Side-chain changes in a minibinder against orotidine 5'-phosphate decarboxylase

The surface covered by the binder was a mostly helical patch on orotidine 5'-phosphate decarboxylase from Bacillota, an enzyme of pyrimidine biosynthesis. Leucine, valine and alanine side chains lay there among acidic and basic ones.

Target sequence: MENITNRLIVALDVPTTEQAISVVDSLGELVQYYKVGMEAFYGMGHAVLAQIAGRGKKTFLDLKLHDIPTTVARTVTTLCQFSPAFLTLHAAGGSKMIKAAIGAADEWAGKTNRPRPKLLAITVLTSIGERDWVEIGYQSPIRESVLRMSVMCKEEGLDGVVASPREAGAIRALCGPDFLIVTPGIRLLPDEQGDQMRTATPAQALKVGANYLVVGRPILSADNPREVAASIINDMKPAEQEATI

The binder was a helical miniprotein of 71 residues, with this starting sequence: SEEREDDELYLEVLVGYLEYFLRYKAPEPGGRVSRRIIERAKRLADKMERKRVSARLVRRLRELIARAAAL

Modelled complex:
Amino acid sequence: MENITNRLIVALDVPTTEQAISVVDSLGELVQYYKVGMEAFYGMGHAVLAQIAGRGKKTFLDLKLHDIPTTVARTVTTLCQFSPAFLTLHAAGGSKMIKAAIGAADEWAGKTNRPRPKLLAITVLTSIGERDWVEIGYQSPIRESVLRMSVMCKEEGLDGVVASPREAGAIRALCGPDFLIVTPGIRLLPDEQGDQMRTATPAQALKVGANYLVVGRPILSADNPREVAASIINDMKPAEQEATI
Amino acid sequence: SEEREDDELYLEVLVGYLEYFLRYKAPEPGGRVSRRIIERAKRLADKMERKRVSARLVRRLRELIARAAAL
Repeated sequence: MENITNRLIVALDVPTTEQAISVVDSLGELVQYYKVGMEAFYGMGHAVLAQIAGRGKKTFLDLKLHDIPTTVARTVTTLCQFSPAFLTLHAAGGSKMIKAAIGAADEWAGKTNRPRPKLLAITVLTSIGERDWVEIGYQSPIRESVLRMSVMCKEEGLDGVVASPREAGAIRALCGPDFLIVTPGIRLLPDEQGDQMRTATPAQALKVGANYLVVGRPILSADNPREVAASIINDMKPAEQEATI
Repeated sequence: SEEREDDELYLEVLVGYLEYFLRYKAPEPGGRVSRRIIERAKRLADKMERKRVSARLVRRLRELIARAAAL
């Protein structure tokens, strides 16, 4: 992998702008990407994006857009002015909404001569189990639904998806080498419990096909966030000793 | 096995997508499936035939590939 520090995204799930910027400053050169979700964006306002960018960092704006196609298109155009590296929308919004989002981002880039964000789909939220899925009216199993949504997004020209380690390998197999997979659900302690299928270590996630890893609380709640971030980055590197002995 | 279950699921997902595409997308203006998904579907069909995973799904997938590629 060319530059592993460009593959770690730190989720800024903190209550204030001051805390968010303190995290960015303390992690310094180790981290290039920060995720700003709904709570942070709605609570801190869009100014936090400018402060992150002012420190030479890129943002993953994780707002999970889900509305009729025209509303999403206008929202994408509006959000492009903050130059996020990534922006999320729900695959469940359907192909018309996805096409409208891509079109808005492309049109904005053409008019401004600036790079547009990579657009990533959310498929099925990890909080949703099979019983919940049936209750709200879906007929296909979650795993099949995730893969169908991913294929649809790829075929519509979307840049990638947010997917757990459990789904990343299958999505890579179906959607090909260039489709972006951004993976939360990273476990730092490989020998902790039996639910390995829903989480992965950093190395495992990259091996199954993830391009970017999202980590929040393991870094933010640590006594030494820099040491944890450095440890994650080290675990993301390929093993040099595999070729010898 | 879990690998065989995944192999069948991949076949089902591509069959389902191509059936959906031919029914709903192909009639629309500019309705074409990407060459990349056709190529991946062909490779998957070849792989699953060699592994003898599901002859019925492989035959169905090949039929759908041929119809989609003809557009």

Its first helix ran across the target's nonpolar Leu147, Val151, Ala170 and Leu174, meeting Arg143 and Glu144 toward one end and Glu155 and Glu156 toward the other. A loop and the second helix also approached the target's Glu155. All structures and shifts in binding described here were computed, and none was measured. Each variant was made from the running best, initially the starting design, and compared with it.

1. With glutamate in place of the binder's Asp6, binding moved upward in the model relative to the starting design. Asp6, early in the first helix, had formed a salt bridge with the target's Arg143, and glutamate kept it. The charge was the same, so the extra methylene group may have let the carboxylate meet the arginine with less strain. Glu6 was carried forward.

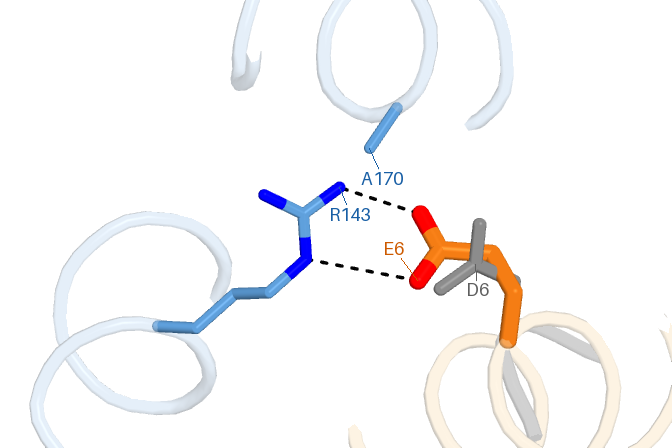
Glutamate in place of Asp6 near the target's Arg143 and Ala170, with the old side chain gray, the new one orange and target residues blue. These views use one predicted model apiece and draw its polar contacts as dashes; the text goes by what most predictions agree on, which may be fewer bonds.

2. In the presence of arginine in place of Glu12, predicted binding appeared enhanced. On the first helix, Glu12 had held a negative charge close to the target's Glu144, whereas arginine formed a salt bridge with that residue. Reversing the charge thus removed a likely repulsion and added an attraction, and this comparison alone could not separate the two. Arg12 joined the running best.

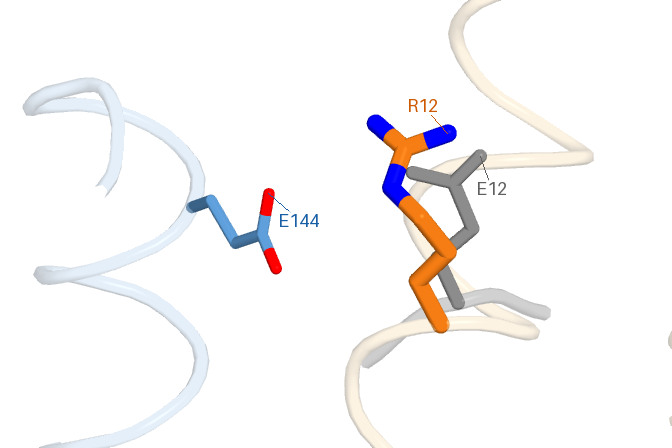
Arginine in place of Glu12, beside the target's Glu144.

3. With phenylalanine in place of Ile37, binding was predicted to be greatly enhanced. From the second helix, isoleucine had rested against the target's Glu155. The aromatic ring kept that contact and reached Val151 as well, while the binder's Tyr17 gained a contact with the target's Met152. The larger side chain probably filled the space between the molecules more completely, since even a glutamate offers nonpolar surface along its methylene groups. Phe37 was retained.

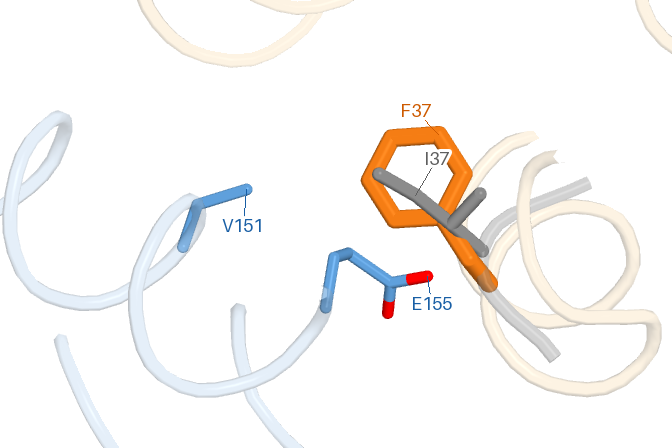
Phenylalanine in place of Ile37, with the target's Val151 and Glu155.

4. Histidine in place of Tyr20 and isoleucine in place of Leu44 together moved binding upward, according to the model. Position 20, in the first helix, had no lasting contact with the target before or after. In the second helix, Leu44 had grazed the target's Leu174, and isoleucine grazed both Ala173 and Leu174. Elsewhere, the binder's Tyr10 lost its contact with Leu147 and Val13 its contact with Leu174, while Lys25 no longer lay near the target's like-charged Lys99. These shifts gave no clear explanation, and neither change could be credited alone. Both were carried forward.

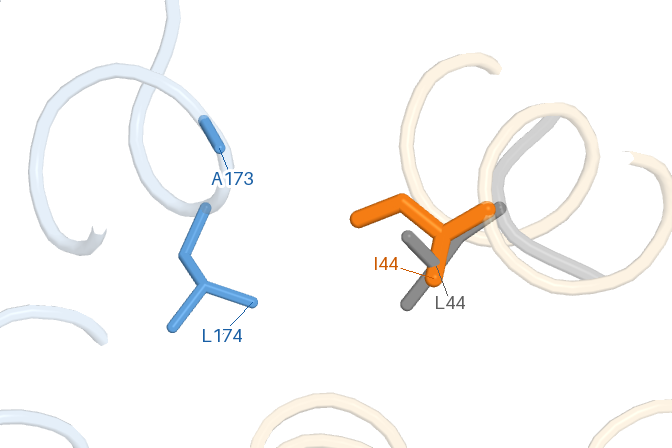
Isoleucine in place of Leu44, with the target's Ala173 and Leu174.

5. In the presence of tryptophan in place of Gly16 and glutamine in place of Tyr17, modelled binding appeared greatly diminished. Both positions lay in the first helix. Glycine had only brushed the target's Arg148, whereas tryptophan lay against Arg148 and Val151. Glutamine kept the tyrosine's contact with Val151, lost Met152 and exchanged packing against Glu155 for a hydrogen bond. Among other rearrangements, the binder's Tyr10 left Ala170, Val13 traded Arg148 for Leu174, and Ser34 lost its backbone hydrogen bond to Glu155. A bulky indole where there had been no side chain may have displaced the helix, although the loss of the tyrosine ring could also have contributed. Neither change was kept.

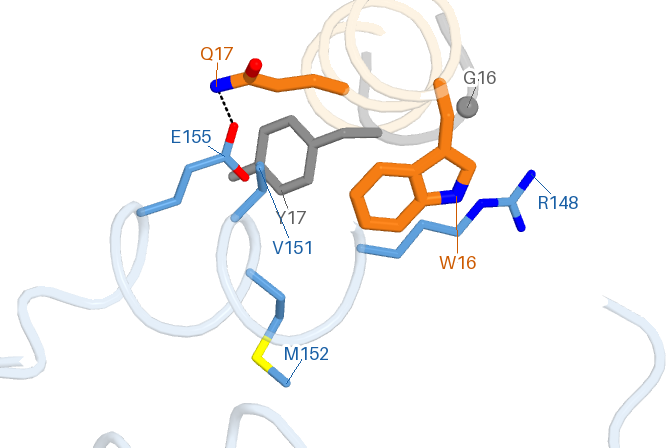
Tryptophan in place of Gly16 and glutamine in place of Tyr17, with the target's Arg148, Val151, Met152 and Glu155.

6. With tryptophan in place of Leu9 and lysine in place of Ser34, binding was expected to be greatly reduced. Leu9 had sat on the first helix against the target's Arg143, Glu144 and Leu147, and Ser34, in the loop, had hydrogen-bonded to Glu155 through both backbone and side chain. The variant could not be placed reliably on the target, so its contacts were unknown. Crowding at position 9 and disturbance of the loop were both plausible causes. The running best stood.

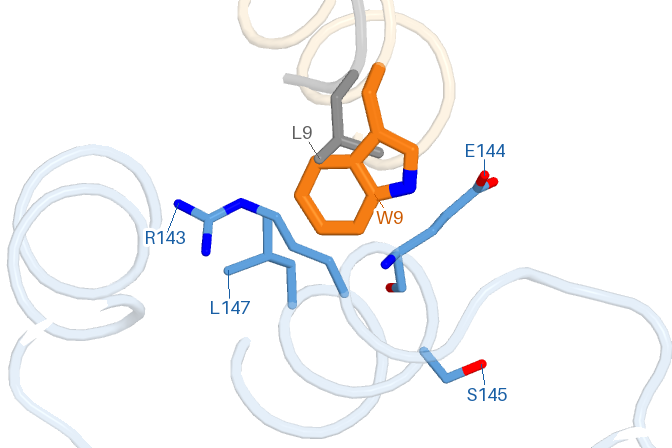
Tryptophan in place of Leu9, laid onto the earlier design's pose, with the target's Arg143, Glu144, Ser145 and Leu147.

7. Per the model, lysine in place of Arg12 moved binding neither clearly up nor down. The salt bridge to the target's Glu144 gave way to a glancing contact. Because this cost so little, the earlier gain at position 12 probably owed more to removing the glutamate's repulsion than to forming an ion pair. Arg12 stayed.

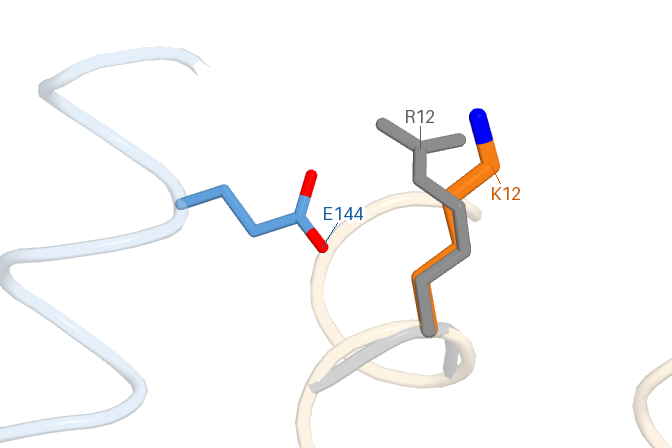
Lysine in place of Arg12, beside the target's Glu144.

8. In the presence of glutamate in place of Ala69, computed binding appeared essentially unaffected. This position lay in the third helix, and neither residue made sustained contact with the target. The added charge presumably had no partner close enough to attract or repel, and the change was not adopted.

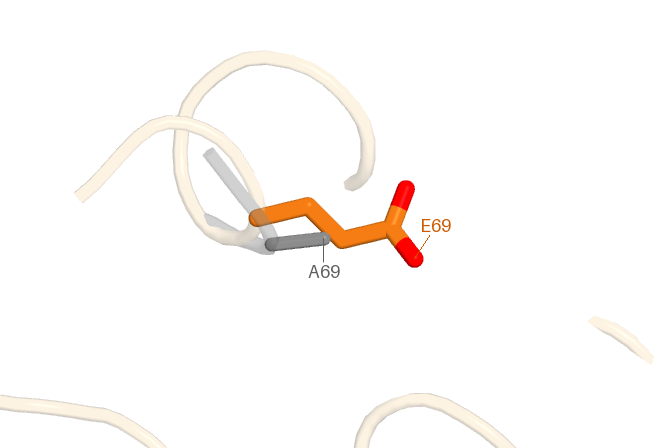
Glutamate in place of Ala69, with no target residue near enough to be drawn.

9. With tyrosine in place of Val33, binding was predicted to be reduced. The loop valine had lightly touched the target's Glu155, and tyrosine found no stable contact. Its neighbor Ser34 lost the backbone hydrogen bond to Glu155, while the binder's Arg40 leaned against Leu174 instead of hydrogen-bonding to that residue's backbone. The effect may therefore have been indirect, with the compact, branched valine helping to set the shape of the loop. Val33 was kept.

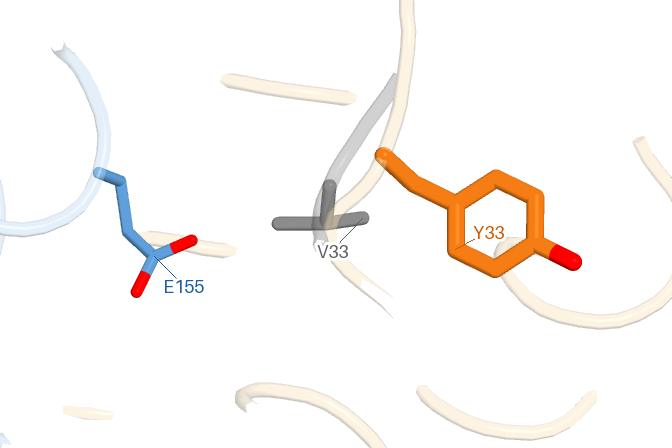
Tyrosine in place of Val33, with the target's Glu155.

10. With histidine in place of Ser34, modelled binding stayed about level with the running best. Serine's backbone and side-chain hydrogen bonds to the target's Glu155 were lost, but histidine bonded to the backbone of the same glutamate and packed against it. One way of holding Glu155 apparently compensated for the other. Ser34 remained.

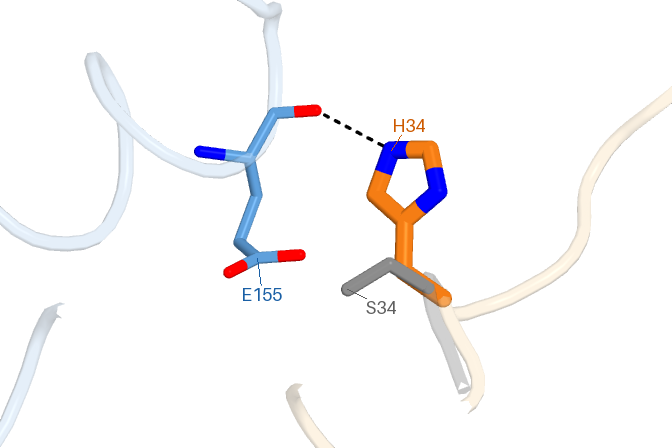
Histidine in place of Ser34, with the target's Glu155.

11. In the presence of valine in place of Phe37 and lysine in place of Arg40, both in the second helix, predicted binding appeared sharply diminished. Valine still touched the target's Glu155 but fell short of Val151. Arg40, though near the like-charged Lys154, had formed a salt bridge with Glu155, hydrogen-bonded to the backbone of Leu174 and lain against Cys175 and Gly176. Lysine made only a hydrogen bond to the backbone of Ala173. In addition, the binder's Tyr17 lost Met152, Ser34 lost its backbone bond to Glu155, and Arg36 came near the positive charge of Lys154. Losing the ring and losing the guanidinium group, which can engage several partners at once, may both have mattered. The pair was discarded.

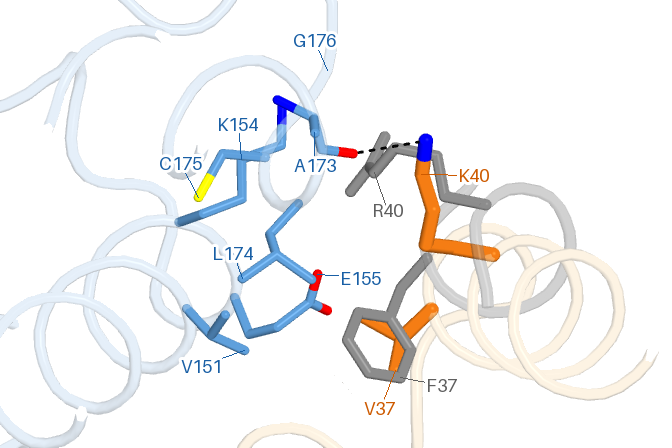
Valine in place of Phe37 and lysine in place of Arg40, with the target's Val151, Lys154, Glu155 and Ala173 through Gly176.

12. With histidine in place of Tyr17, binding was expected to be roughly maintained. The smaller ring still lay against the target's Val151 and Glu155, although it no longer reached Met152. This suggested that the Met152 contact was dispensable and that either ring covered enough of the surface. Tyr17 was left in the running best.

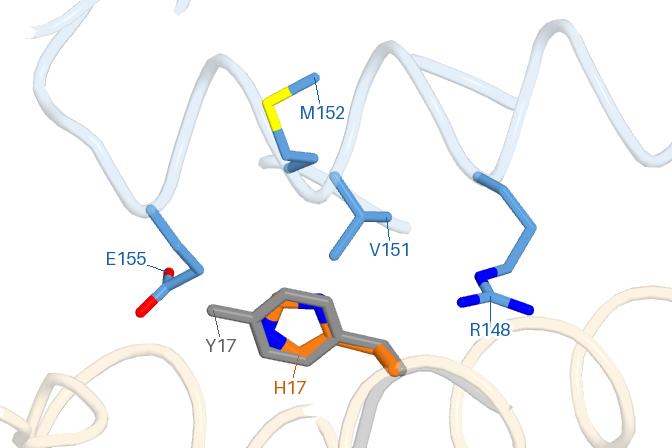
Histidine in place of Tyr17, with the target's Arg148, Val151, Met152 and Glu155.

13. Phenylalanine in place of Leu9 and asparagine in place of Val33 moved binding far downward in the model. Leucine had fitted against the target's Arg143, Glu144 and Leu147, and valine had skimmed Glu155, but no trustworthy arrangement of the new complex emerged for comparison. As in variant 6, an aromatic residue at position 9 accompanied a large loss, hinting at limited room there. Each time a loop residue had also changed, however, and position 33 had already been sensitive on its own. Neither change was carried forward.

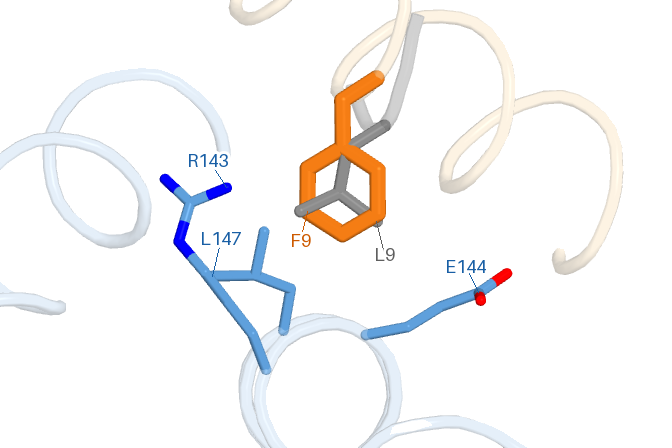
Phenylalanine in place of Leu9, with the target's Arg143, Glu144 and Leu147.

14. In the presence of tyrosine in place of Glu6, computed binding appeared diminished. Tyrosine hydrogen-bonded to the target's Arg143 and to the backbone of Arg166, and it packed against Arg143 and Ala170, but the salt bridge was gone. A wider spread of neutral contacts seemed to be worth less here than a well-placed negative charge. Glu6 was retained.

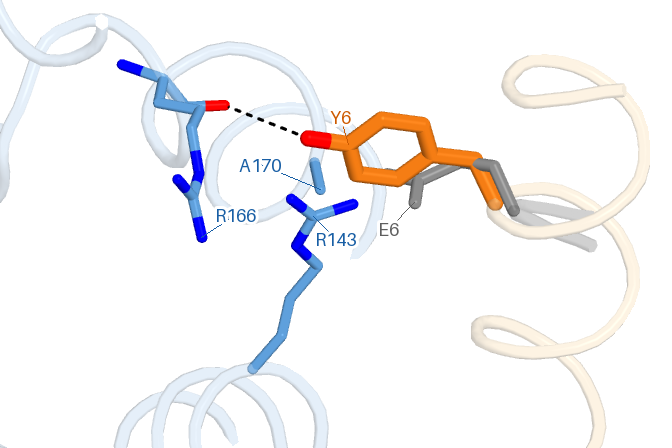
Tyrosine in place of Glu6, with the target's Arg143, Arg166 and Ala170.

15. With tyrosine in place of Lys25, binding was predicted to be reduced. Late in the first helix, lysine had formed a salt bridge with the target's Glu156, whereas tyrosine merely brushed Ser95. The binder's Val13 regained contact with Leu174, but this apparently did not make up for the missing ion pair. Lys25 stayed.

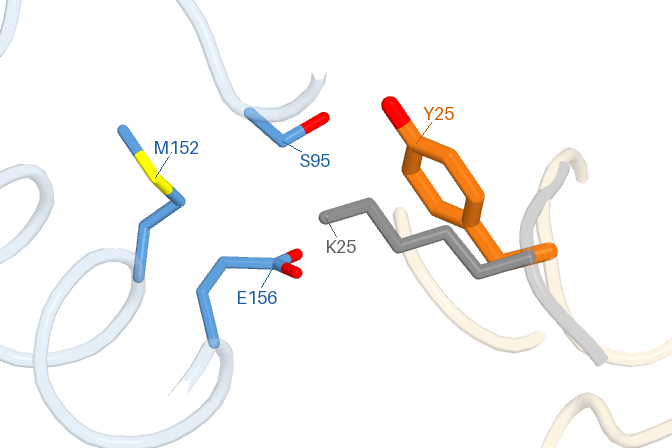
Tyrosine in place of Lys25, with the target's Ser95, Met152 and Glu156.

16. Per the model, aspartate in place of Phe37 moved binding downward. Aspartate formed a salt bridge with the target's Lys154 but gave up the packing against Val151 and Glu155. The binder's Ser34 lost its hydrogen bonds to Glu155 and Tyr17 lost Met152, while Phe21 and Lys25 engaged Glu155 through packing and a salt bridge, respectively. The new ion pairs probably could not replace the surface buried by the ring, in keeping with the advantage of phenylalanine over isoleucine. Phe37 was kept.

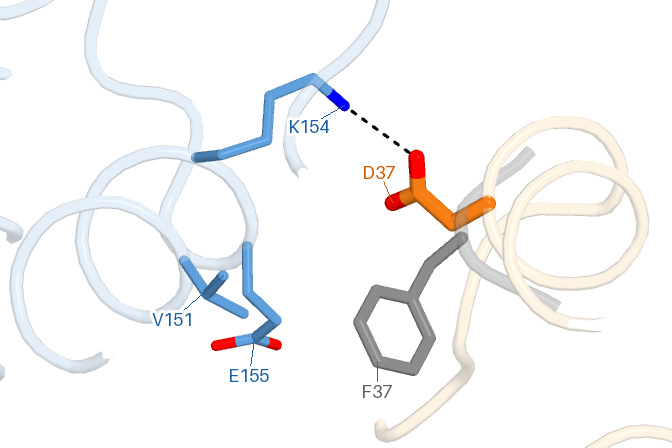
Aspartate in place of Phe37, with the target's Val151, Lys154 and Glu155.

17. In the presence of lysine in place of Arg36, modelled binding appeared largely unaffected. From the second helix, arginine had formed a salt bridge with Asp178 in a target loop, which lysine scarcely reached. Ion pairs exposed to water often contribute little, and this may have been such a case. The change was not adopted.

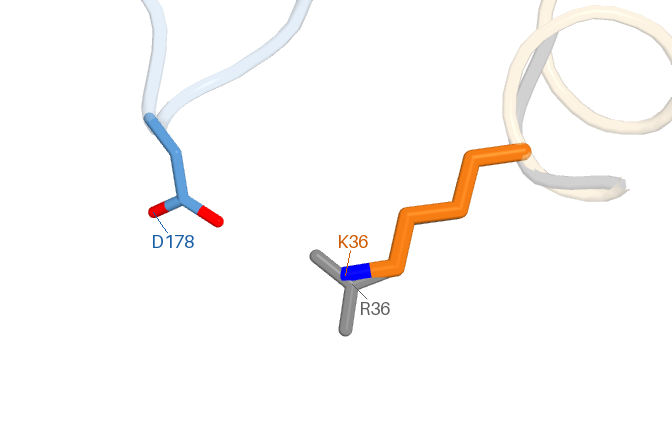
Lysine in place of Arg36, with the target's Asp178.

The best design overall was variant 4, which carried Glu6, Arg12, His20, Phe37 and Ile44. Its interface was modelled with confidence, and it was predicted to bind far better than the starting design.

Final sequence: SEEREEDELYLRVLVGYLEHFLRYKAPEPGGRVSRRFIERAKRIADKMERKRVSARLVRRLRELIARAAAL

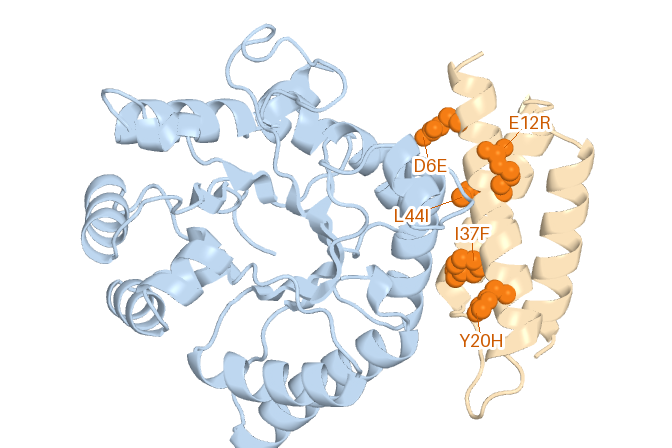
The whole final complex, with the target pale blue, the binder pale orange and the side chains that differ from the start as orange spheres.

The predictions favored a binder with a packed center and complementary charges around it. Its Leu9, Tyr10, Val13 and Leu14 covered the target surface around Leu147 and Leu174, although the last three were never varied. Rings suited the area over the target's Val151 and Glu155: phenylalanine at binder position 37 gave the only large gain from a single change, and either tyrosine or histidine served at 17. At the edges, the model preferred glutamate at 6 opposite Arg143, lysine at 25 opposite Glu156, and either basic residue at 12 opposite Glu144. It accepted serine or histidine at 34 and arginine or lysine at 36, and it favored His20 with Ile44 as a pair, for reasons that remained unclear.

The predictions disfavored an acid at binder position 12, a smaller or charged residue at 37, and tyrosine at 6, 25 or 33. Aromatic bulk at 9, tryptophan at 16, glutamine at 17 and the loss of Arg40 also warranted caution, though each was seen only alongside another change. Added contacts were no assurance of better predicted binding when they came at the expense of the ring over the target's Val151 or the salt bridge to its Arg143.